This site on a Mycobacteriaceae methyltransferase type 11 domain-containing protein poses a mixed chemical problem: its strands offer backbone groups that need hydrogen-bond partners, beside nonpolar patches bordered by charged side chains. A 78-residue minibinder has to accommodate all three.

Target sequence: MEGDAQALRFEDDSFDRVISAIGHMFAPDHQRAADELRRVCRPDGRIAIACWTPEGPIGSMFKTVGSISPPPPEGFQSPLLWGTEDHVRELLGGTIEFERHSVEFREPSPESYADFMLTSFPPLIAARAQLGEQLVRDTYLGWVIDVNEATDGTLYYRGEYLVAVA

Starting binder: MKFSKKEEKLLKEIEEIDKEILEGLKKKWKDKNAPPEKAPNFSKVIEYELPDFAIIIFIPPTLYTIYIIKILIKYLNQ

Co-folded model of the target and the binder:
């Protein structure tokens, strides 16, 4: 069911287990998204979330695209803050366990991957609308080539994410 | 990695939905006459409801989302 990370359709205290796989990370109001995760989780329930780290290749993608973008408005909360332990502690409170993981990205080529992401990934869709199609594509594809670990014409890289369990 | 019968059924359903959404996005991408999507809602997610689970996935899903979900379920079962 389609929903809103800042206003989940569930009632208070509905679930023993709440999982967010990157789902909350891009919501503009970090505390509101965090409050929704806590609200739908029972008091004795558990929350597990995954967020891309600023130190991993996804973090470098944001920096690369950011280099051609205007400065963000004052008060902007970078999605990458969710990939840091201190920010997550501040948002969710309580005792939180953290661990870093990687997920492998394997695709037929850098170009096919870049074109799919440019069509599908909301930050890139917004960037294309603001900055123009060719500039964003060339910039993003440049990043894909830069992080690519494969040398056989395919794409392989390891996306690092932070797991937080509250 | 071991999952309960309920968890395995859920993971299969998510994987099938991910594939359908992904194929729909690929079809849209191949349509060269389709306009770019307007300014997206960055808080937009997919919500999966089970009796004891809520799962929230960023749109778009990727084939890699299912792997991340498996890891998260493992932590919740500890």
């Amino acid at each position: 069911m389609e929903g809103d990370a800042q206003a989940l359709r569930f009632e208070d205290d509905s679930f023993d287990r709440v999982i967010s796989a990157i789902g909350h990370m891009f919501a503009p109001d970090h505390q509101r998204a965090a409050d929704e995760l806590r609200r739908v989780c029972r008091p004795d329930g558990r929350i597990a979330i995954a967020c891309w780290t600023p130190e991993g290749p996804i973090g470098s993608m944001f920096k690369t695209v950011g280099s051609i973008s205007p400065p963000p408005p004052e008060g902007f909360q970078s999605p990458l803050l969710w990939g840091t332990e201190d920010h997550v502690r501040e948002l969710l409170g309580g005792t939180i366990e953290f661990e870093r993981h990687s997920v492998e990205f394997r695709e037929p080529s850098p170009e096919s991957y870049a074109d799919f992401m440019l069509t599908s990934f909301p930050p890139l869709i917004a960037a294309r609308a603001q900055l123009g199609e060719q500039l964003v594509r060339d910039t993003y594809l440049g990043w894909v080539i830069d992080v690519n670990e494969a040398t056989d014409g395919t794409l392989y890289y390891r996306g690092e994410y932070l797991v937080a369990v509250a | 990695m071991k999952f309960s019968k309920k968890e395995e059924k859920l993971l299969k359903e998510i994987e099938e939905i991910d594939k359908e959404i992904l194929e729909g996005l690929k079809k849209k991408w191949k349509d060269k006459n389709a306009p770019p999507e307007k300014a997206p809602n960055f808080s937009k997610v997919i919500e999966y409801e089970l009796p004891d689970f809520a799962i929230i996935i960023f749109i778009p899903p990727t084939l890699y989302t299912i792997y991340i979900i498996k890891i998260l379920i493992k932590y919740l079962n500890q």

All structures and effects described here are model predictions, untested by experiment. Each variant edits the parent, meaning the best binder so far.

## Variant 1: L22S+E47Q+F53I+N77D

Binder Leu22 rests on target Phe116, Glu47 pairs with target Met1, and Phe53 and Asn77 lie by target Arg17. Predicted binding is essentially unchanged, so the parent stays. Ser22 largely loses its packing, Asp77 gains a salt bridge to Arg17, and the other two keep similar contacts. Loss and gain may cancel.

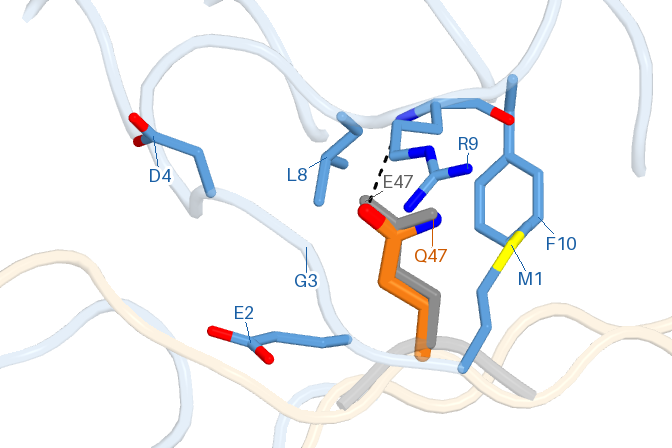
E47Q near target Met1, Arg9 and Phe10, with the old side chain gray, the new one orange and target residues blue. Each close-up shows one of several predicted models, with close polar atoms joined by dashes; the description keeps to bonds found in a majority of the models.

## Variant 2: I46L+E47Q

In the binder's first strand, Ile46 grazes target Met1 and Glu2, while Glu47 hydrogen-bonds to the backbones of target Met1 and Arg9. The edits leave predicted binding about the same. Leu46 lies against Glu2 and Gln47 keeps both bonds, suggesting that the charge at 47 is dispensable.

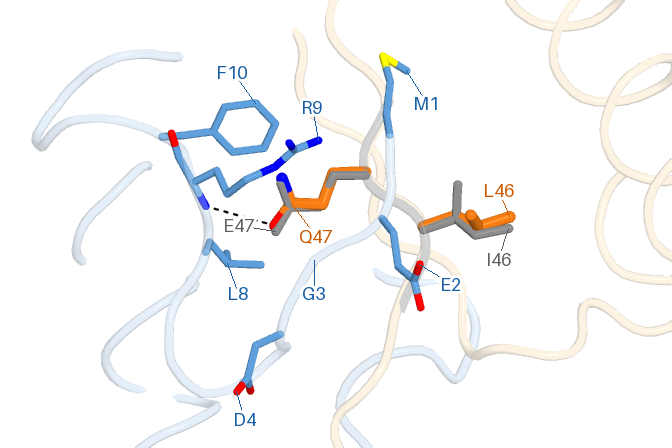
I46L+E47Q beside target Met1, Glu2 and Arg9.

## Variant 3: F53Y+F58I

In the binder's second strand, Phe53 covers target Arg17 and Ile19, and Phe58 meets target Ile22, Phe26, Phe121 and Pro122. No real change in binding is predicted. Tyr53 keeps the same partners. Ile58 loses Phe121 and Pro122 but reaches target Gly23 and pairs with the backbone of target Ala21, which may compensate.

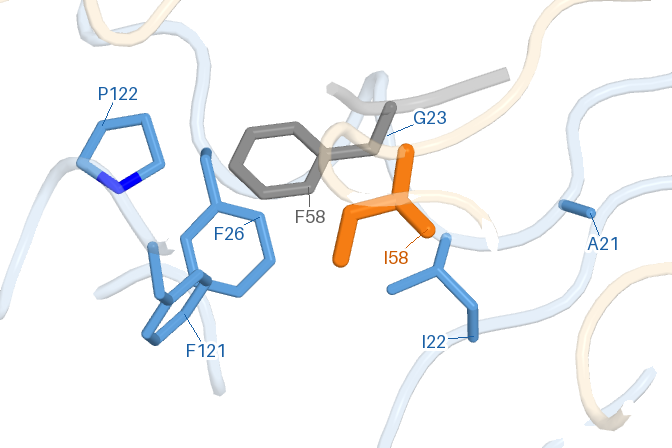
F58I among target Ile22, Phe26 and Phe121.

## Variant 4: P60E+Y64G+L72I+I73M

Binder Pro60 lies on target Ser120 through Pro122. In the second helix, Tyr64 contacts target Glu104 through Glu107, Ile73 touches target Ile19, and Leu72 fills a nonpolar patch including target Ile19, Ala21, Ala48 and Val163. This set is predicted to weaken binding greatly. No reliable bound arrangement emerges; lost packing and a helix loosened by glycine are plausible causes.

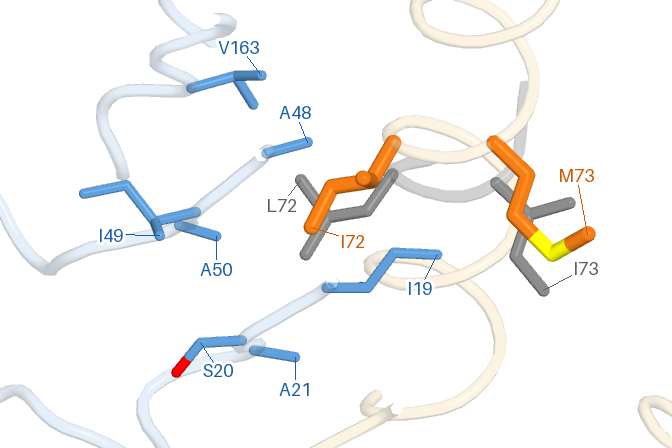
L72I+I73M by target Ile19, Ala48 and Val163.

## Variant 5: L22R+D52G+A54V+I59F

Binder Leu22 contacts target Phe116, Asp52 forms a salt bridge with target Arg17, Ala54 sits on target Phe10 and Phe15, and Ile59 brushes target Pro122. Together the edits are predicted to strengthen binding, and all four enter the parent.

Gly52 gives up the salt bridge but adds a backbone hydrogen bond to target Asp16, and Val54 also reaches target Val18. Arg22 and Phe59 make only glancing contacts. Glycine's flexibility may extend the strand pairing, although no edit is isolated.

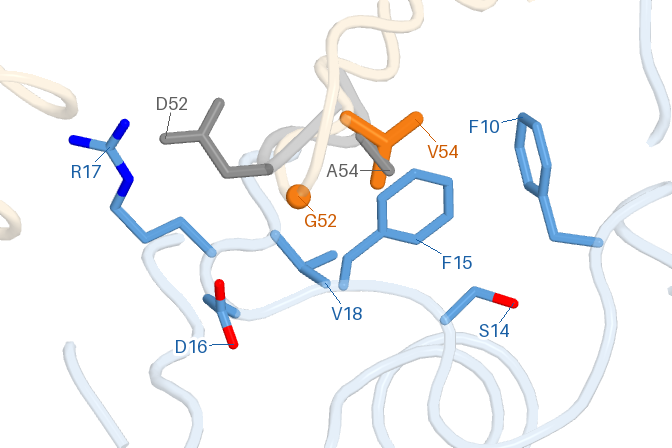
D52G+A54V along target Phe15, Asp16, Arg17 and Val18.

## Variant 6: V45N+L72R

Binder Val45 pairs with target Gly3 and nestles against target Ala5 and Gly23, while Leu72 occupies its nonpolar patch. Predicted binding weakens sharply, and the binder cannot be placed with confidence. Burying arginine's charge is a likely cost, though polar Asn45 may contribute.

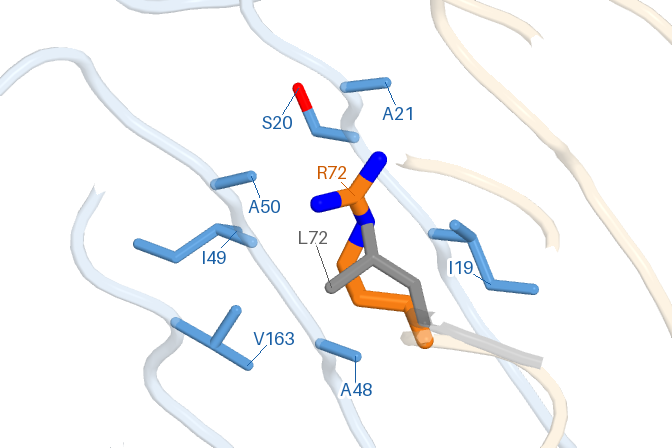
L72R at target Ile19, Ala21 and Val163.

## Variant 7: I68E+L72F

One helical turn from Leu72 and its patch, binder Ile68 touches target Ala21, Ile22, Trp52, Val103 and Tyr161. Replacing both is predicted to weaken binding severely. Glu68 retains only Tyr161, whereas Phe72 keeps all of leucine's partners. A carboxylate probably suits this greasy surface poorly, and the ring may crowd the helix.

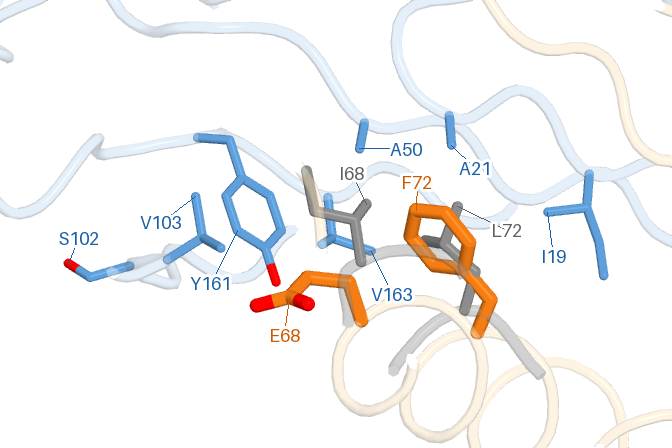
I68E+L72F facing target Ala21, Val103 and Tyr161.

## Variant 8: V54A+I68V

Binder Val54 contacts target Phe10, Phe15 and Val18, and Ile68 sits in the cluster around target Trp52. Trimming both has little predicted effect on binding. Ala54 loses Val18; Val68 loses target Ile22 and Trp52 but holds the rest. Nonpolar character may matter more than full reach at 68.

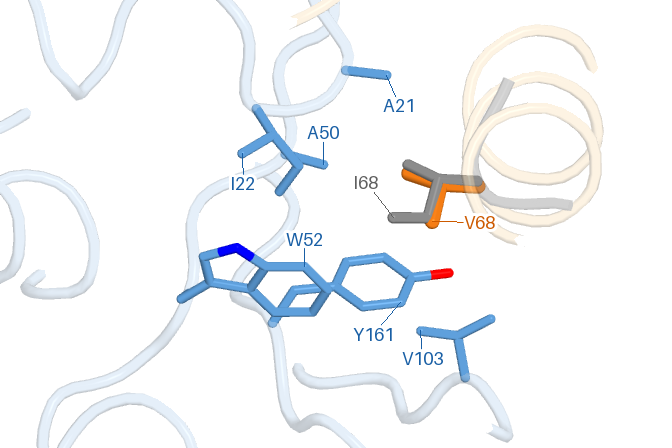
I68V near target Trp52, Val103 and Tyr161.

## Variant 9: P60I+I71P

Binder Pro60 leans on target Ser120, and Ile71 on target His101. The pair is predicted to weaken binding. Ile60 only skims Ser120, and Pro71 trades His101 for a marginal contact with target Tyr161. Proline lacks an amide hydrogen and may disturb the helix, while its removal from 60 may loosen the loop.

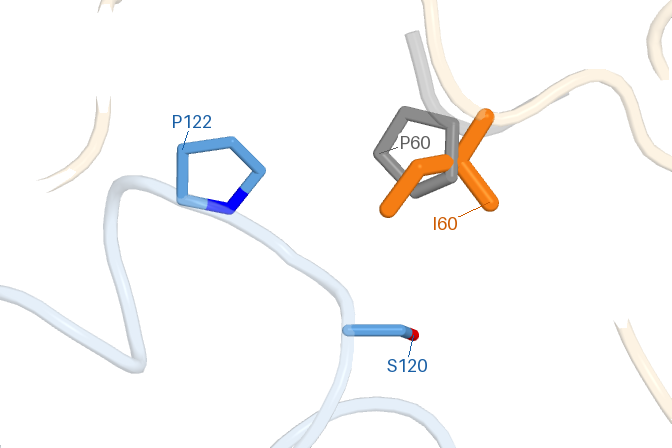
P60I beside target Ser120 and Pro122.

## Variant 10: E37D+F59L+P60E+L72F

Binder Glu37 lightly touches target Thr119 and Ile125, Phe59 grazes target Pro122, Pro60 meets target Ser120, and Leu72 fills its patch. Much weaker binding is predicted. Asp37 and Glu60 make little or no contact, and Leu59 reaches target Glu2. Phe72 again keeps its neighbours, but binder Tyr64, Ile68 and Tyr75 lose interactions, as though the larger ring displaces their helix.

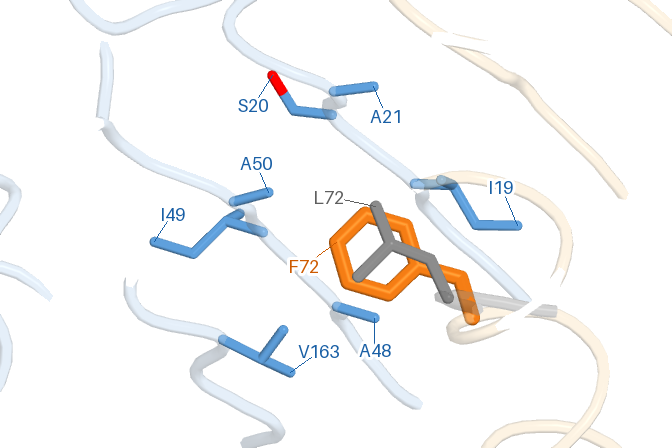
L72F against target Ile19, Ala50 and Val163.

## Variant 11: W29Y+F42K

Binder Trp29 lies across target Asp115 and Thr119, and Phe42 across target Phe26, Pro122 and Pro123. Predicted binding holds roughly steady. Tyr29 keeps only Asp115 and Lys42 hardly engages, but binder Ala39 settles on target Ile125 and Ala126, so the loop may adjust to compensate.

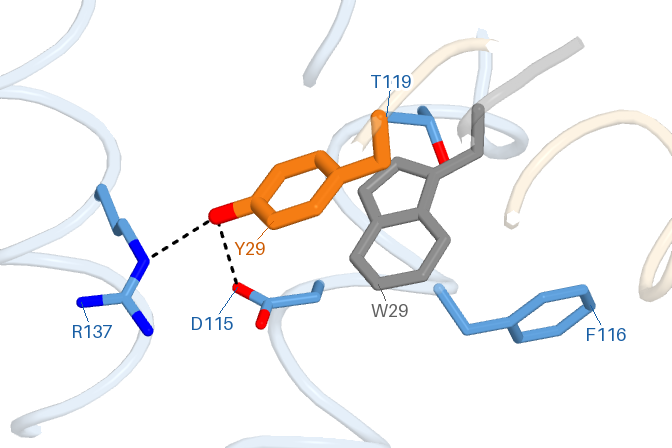
W29Y by target Asp115 and Thr119.

## Variant 12: V54A+I71V

Binder Val54 reaches target Val18, and Ile71 rests on target His101. Shortening both is predicted neither to strengthen nor to weaken binding appreciably. Val71 retains His101, while Ala54 again loses Val18, suggesting that this contact does not by itself explain variant 5.

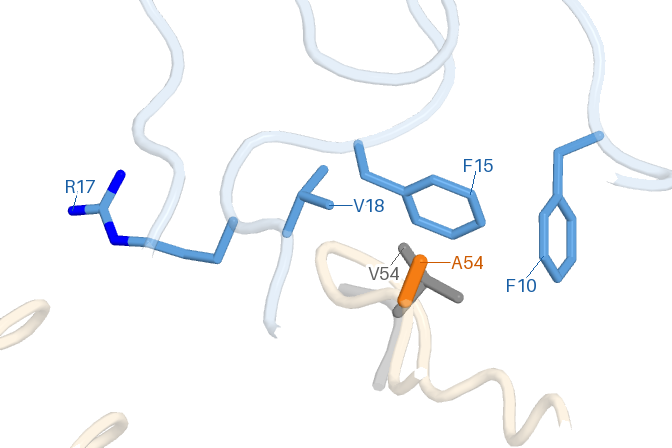
V54A near target Phe10, Phe15 and Val18.

## Variant 13: L25S+I71R

Leu25, in the binder's first helix, contacts target Phe116, and Ile71 contacts target His101. Predicted binding strengthens, making this the new parent. Arg71 lies against and hydrogen-bonds to both His101 and target Tyr161. Ser25 shifts to target Thr119 as binder Ile21 covers Phe116. Arginine's long stem and polar tip plausibly suit those polar aromatic rings, but either edit could be responsible.

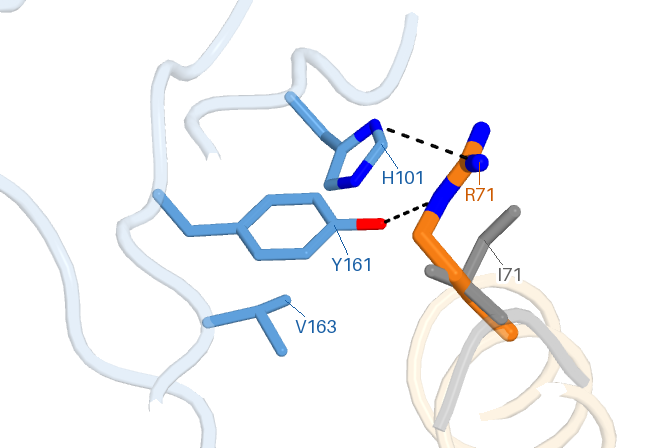
I71R beside target His101, Tyr161 and Val163.

## Variant 14: F53Y+Y75E

Binder Phe53 covers target Arg17 and Ile19; Tyr75 hydrogen-bonds to target Glu99 and His101 and touches target Val163 and Val165. The edits are predicted to strengthen binding, and both carry forward. Tyr53 keeps the same partners, while Glu75 loses tyrosine's interactions and sits near the like charge of Glu99. These contacts do not explain the gain.

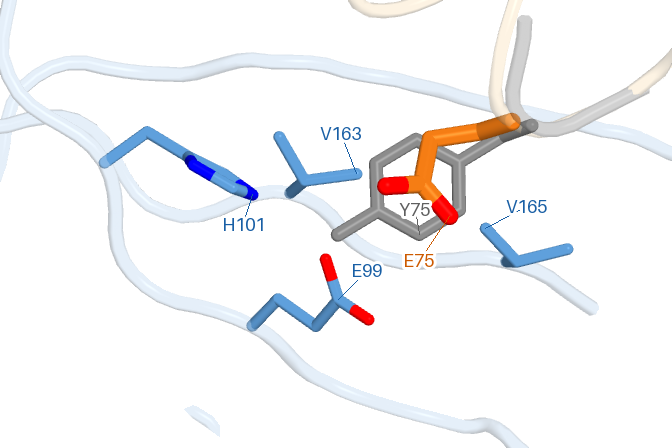
Y75E near target Glu99, His101 and Val165.

## Variant 15: D18E+R22I+I57K+F58L

Binder Asp18 grazes target Phe116, Arg22 forms a salt bridge with target Glu107, and Ile57 skims target Ala21 and Gly23. Phe58 now pairs with Ala21 besides filling its nonpolar cluster. Binding is predicted to weaken substantially.

Ile22 of the binder loses the salt bridge, and Leu58 keeps only target Phe26 and Phe121. Glu18 and Lys57 contribute little contact. Unlike Ile58 earlier, Leu58 loses packing without a backbone bond to compensate, which may be part of the cost.

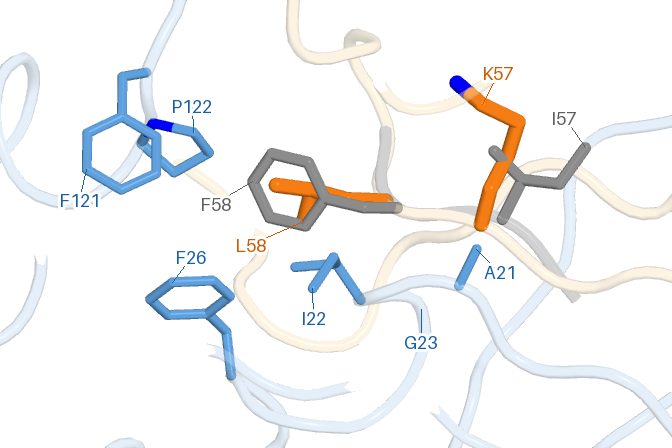
I57K+F58L by target Ala21, Phe26 and Phe121.

## Variant 16: N41R+P61D

Binder loop residues Asn41 and Pro61 have no lasting target contact. Editing them weakens predicted binding markedly. Arg41 gains a salt bridge to target Asp4 and Asp61 meets target Ser120, so their contacts do not account for the loss. Pro61 may help hold the loop's shape.

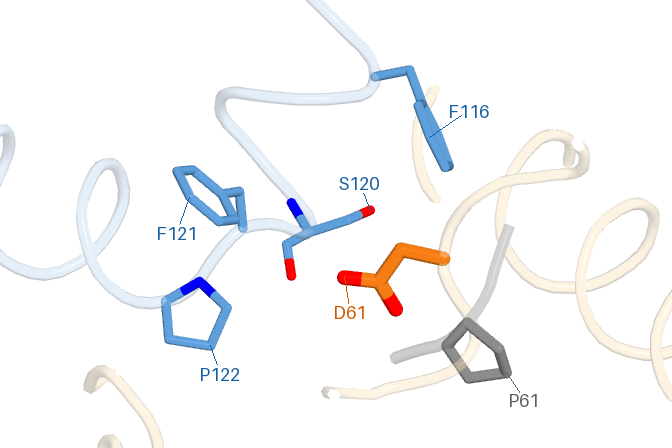
P61D near target Phe116, Ser120 and Phe121.

## The resulting design

The best design is variant 14, carrying L22R+L25S+D52G+F53Y+A54V+I59F+I71R+Y75E. These edits are predicted to strengthen binding greatly over the start, with a confidently modelled interface.

Final binder: MKFSKKEEKLLKEIEEIDKEIREGSKKKWKDKNAPPEKAPNFSKVIEYELPGYVIIIFFPPTLYTIYIIKRLIKELNQ

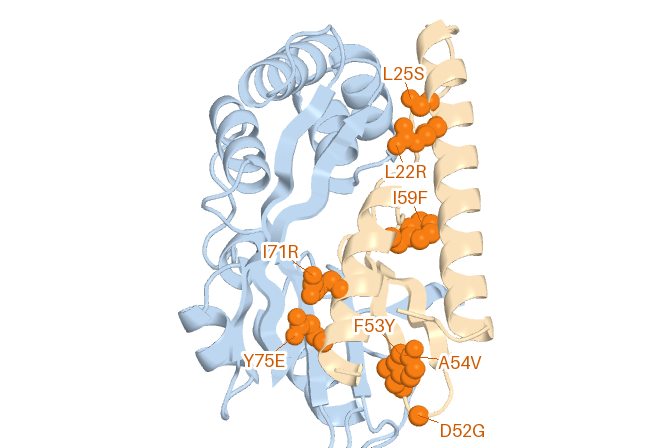
The final complex, with the target pale blue, the binder pale orange and side chains that differ from the start as orange spheres.

## What this target wants

The predictions favor two binder strands that satisfy the target's backbone: positions 43, 45 and 47 pair along target Met1 to Ala5, and 52, 54, 56 and 58 along target Asp16 to Ala21. Nonpolar binder side chains support this pairing, with Val45, alanine or valine at 54, Ile56, and phenylalanine or isoleucine at 58.

On the binder's second helix, they favor Tyr64, isoleucine or valine at 68, and Leu72. Every variant replacing that leucine fares far worse, though always alongside other edits. Arg22, Gly52, Arg71 and Glu75 are worth keeping with their companion edits, while positions 29, 42, 46, 47 and 53 appear tolerant.

The predictions argue against charge at binder positions 68 and 72, extra bulk at 72, glycine or proline within the second helix, and removing loop prolines 60 and 61, with each caution inferred from combined edits.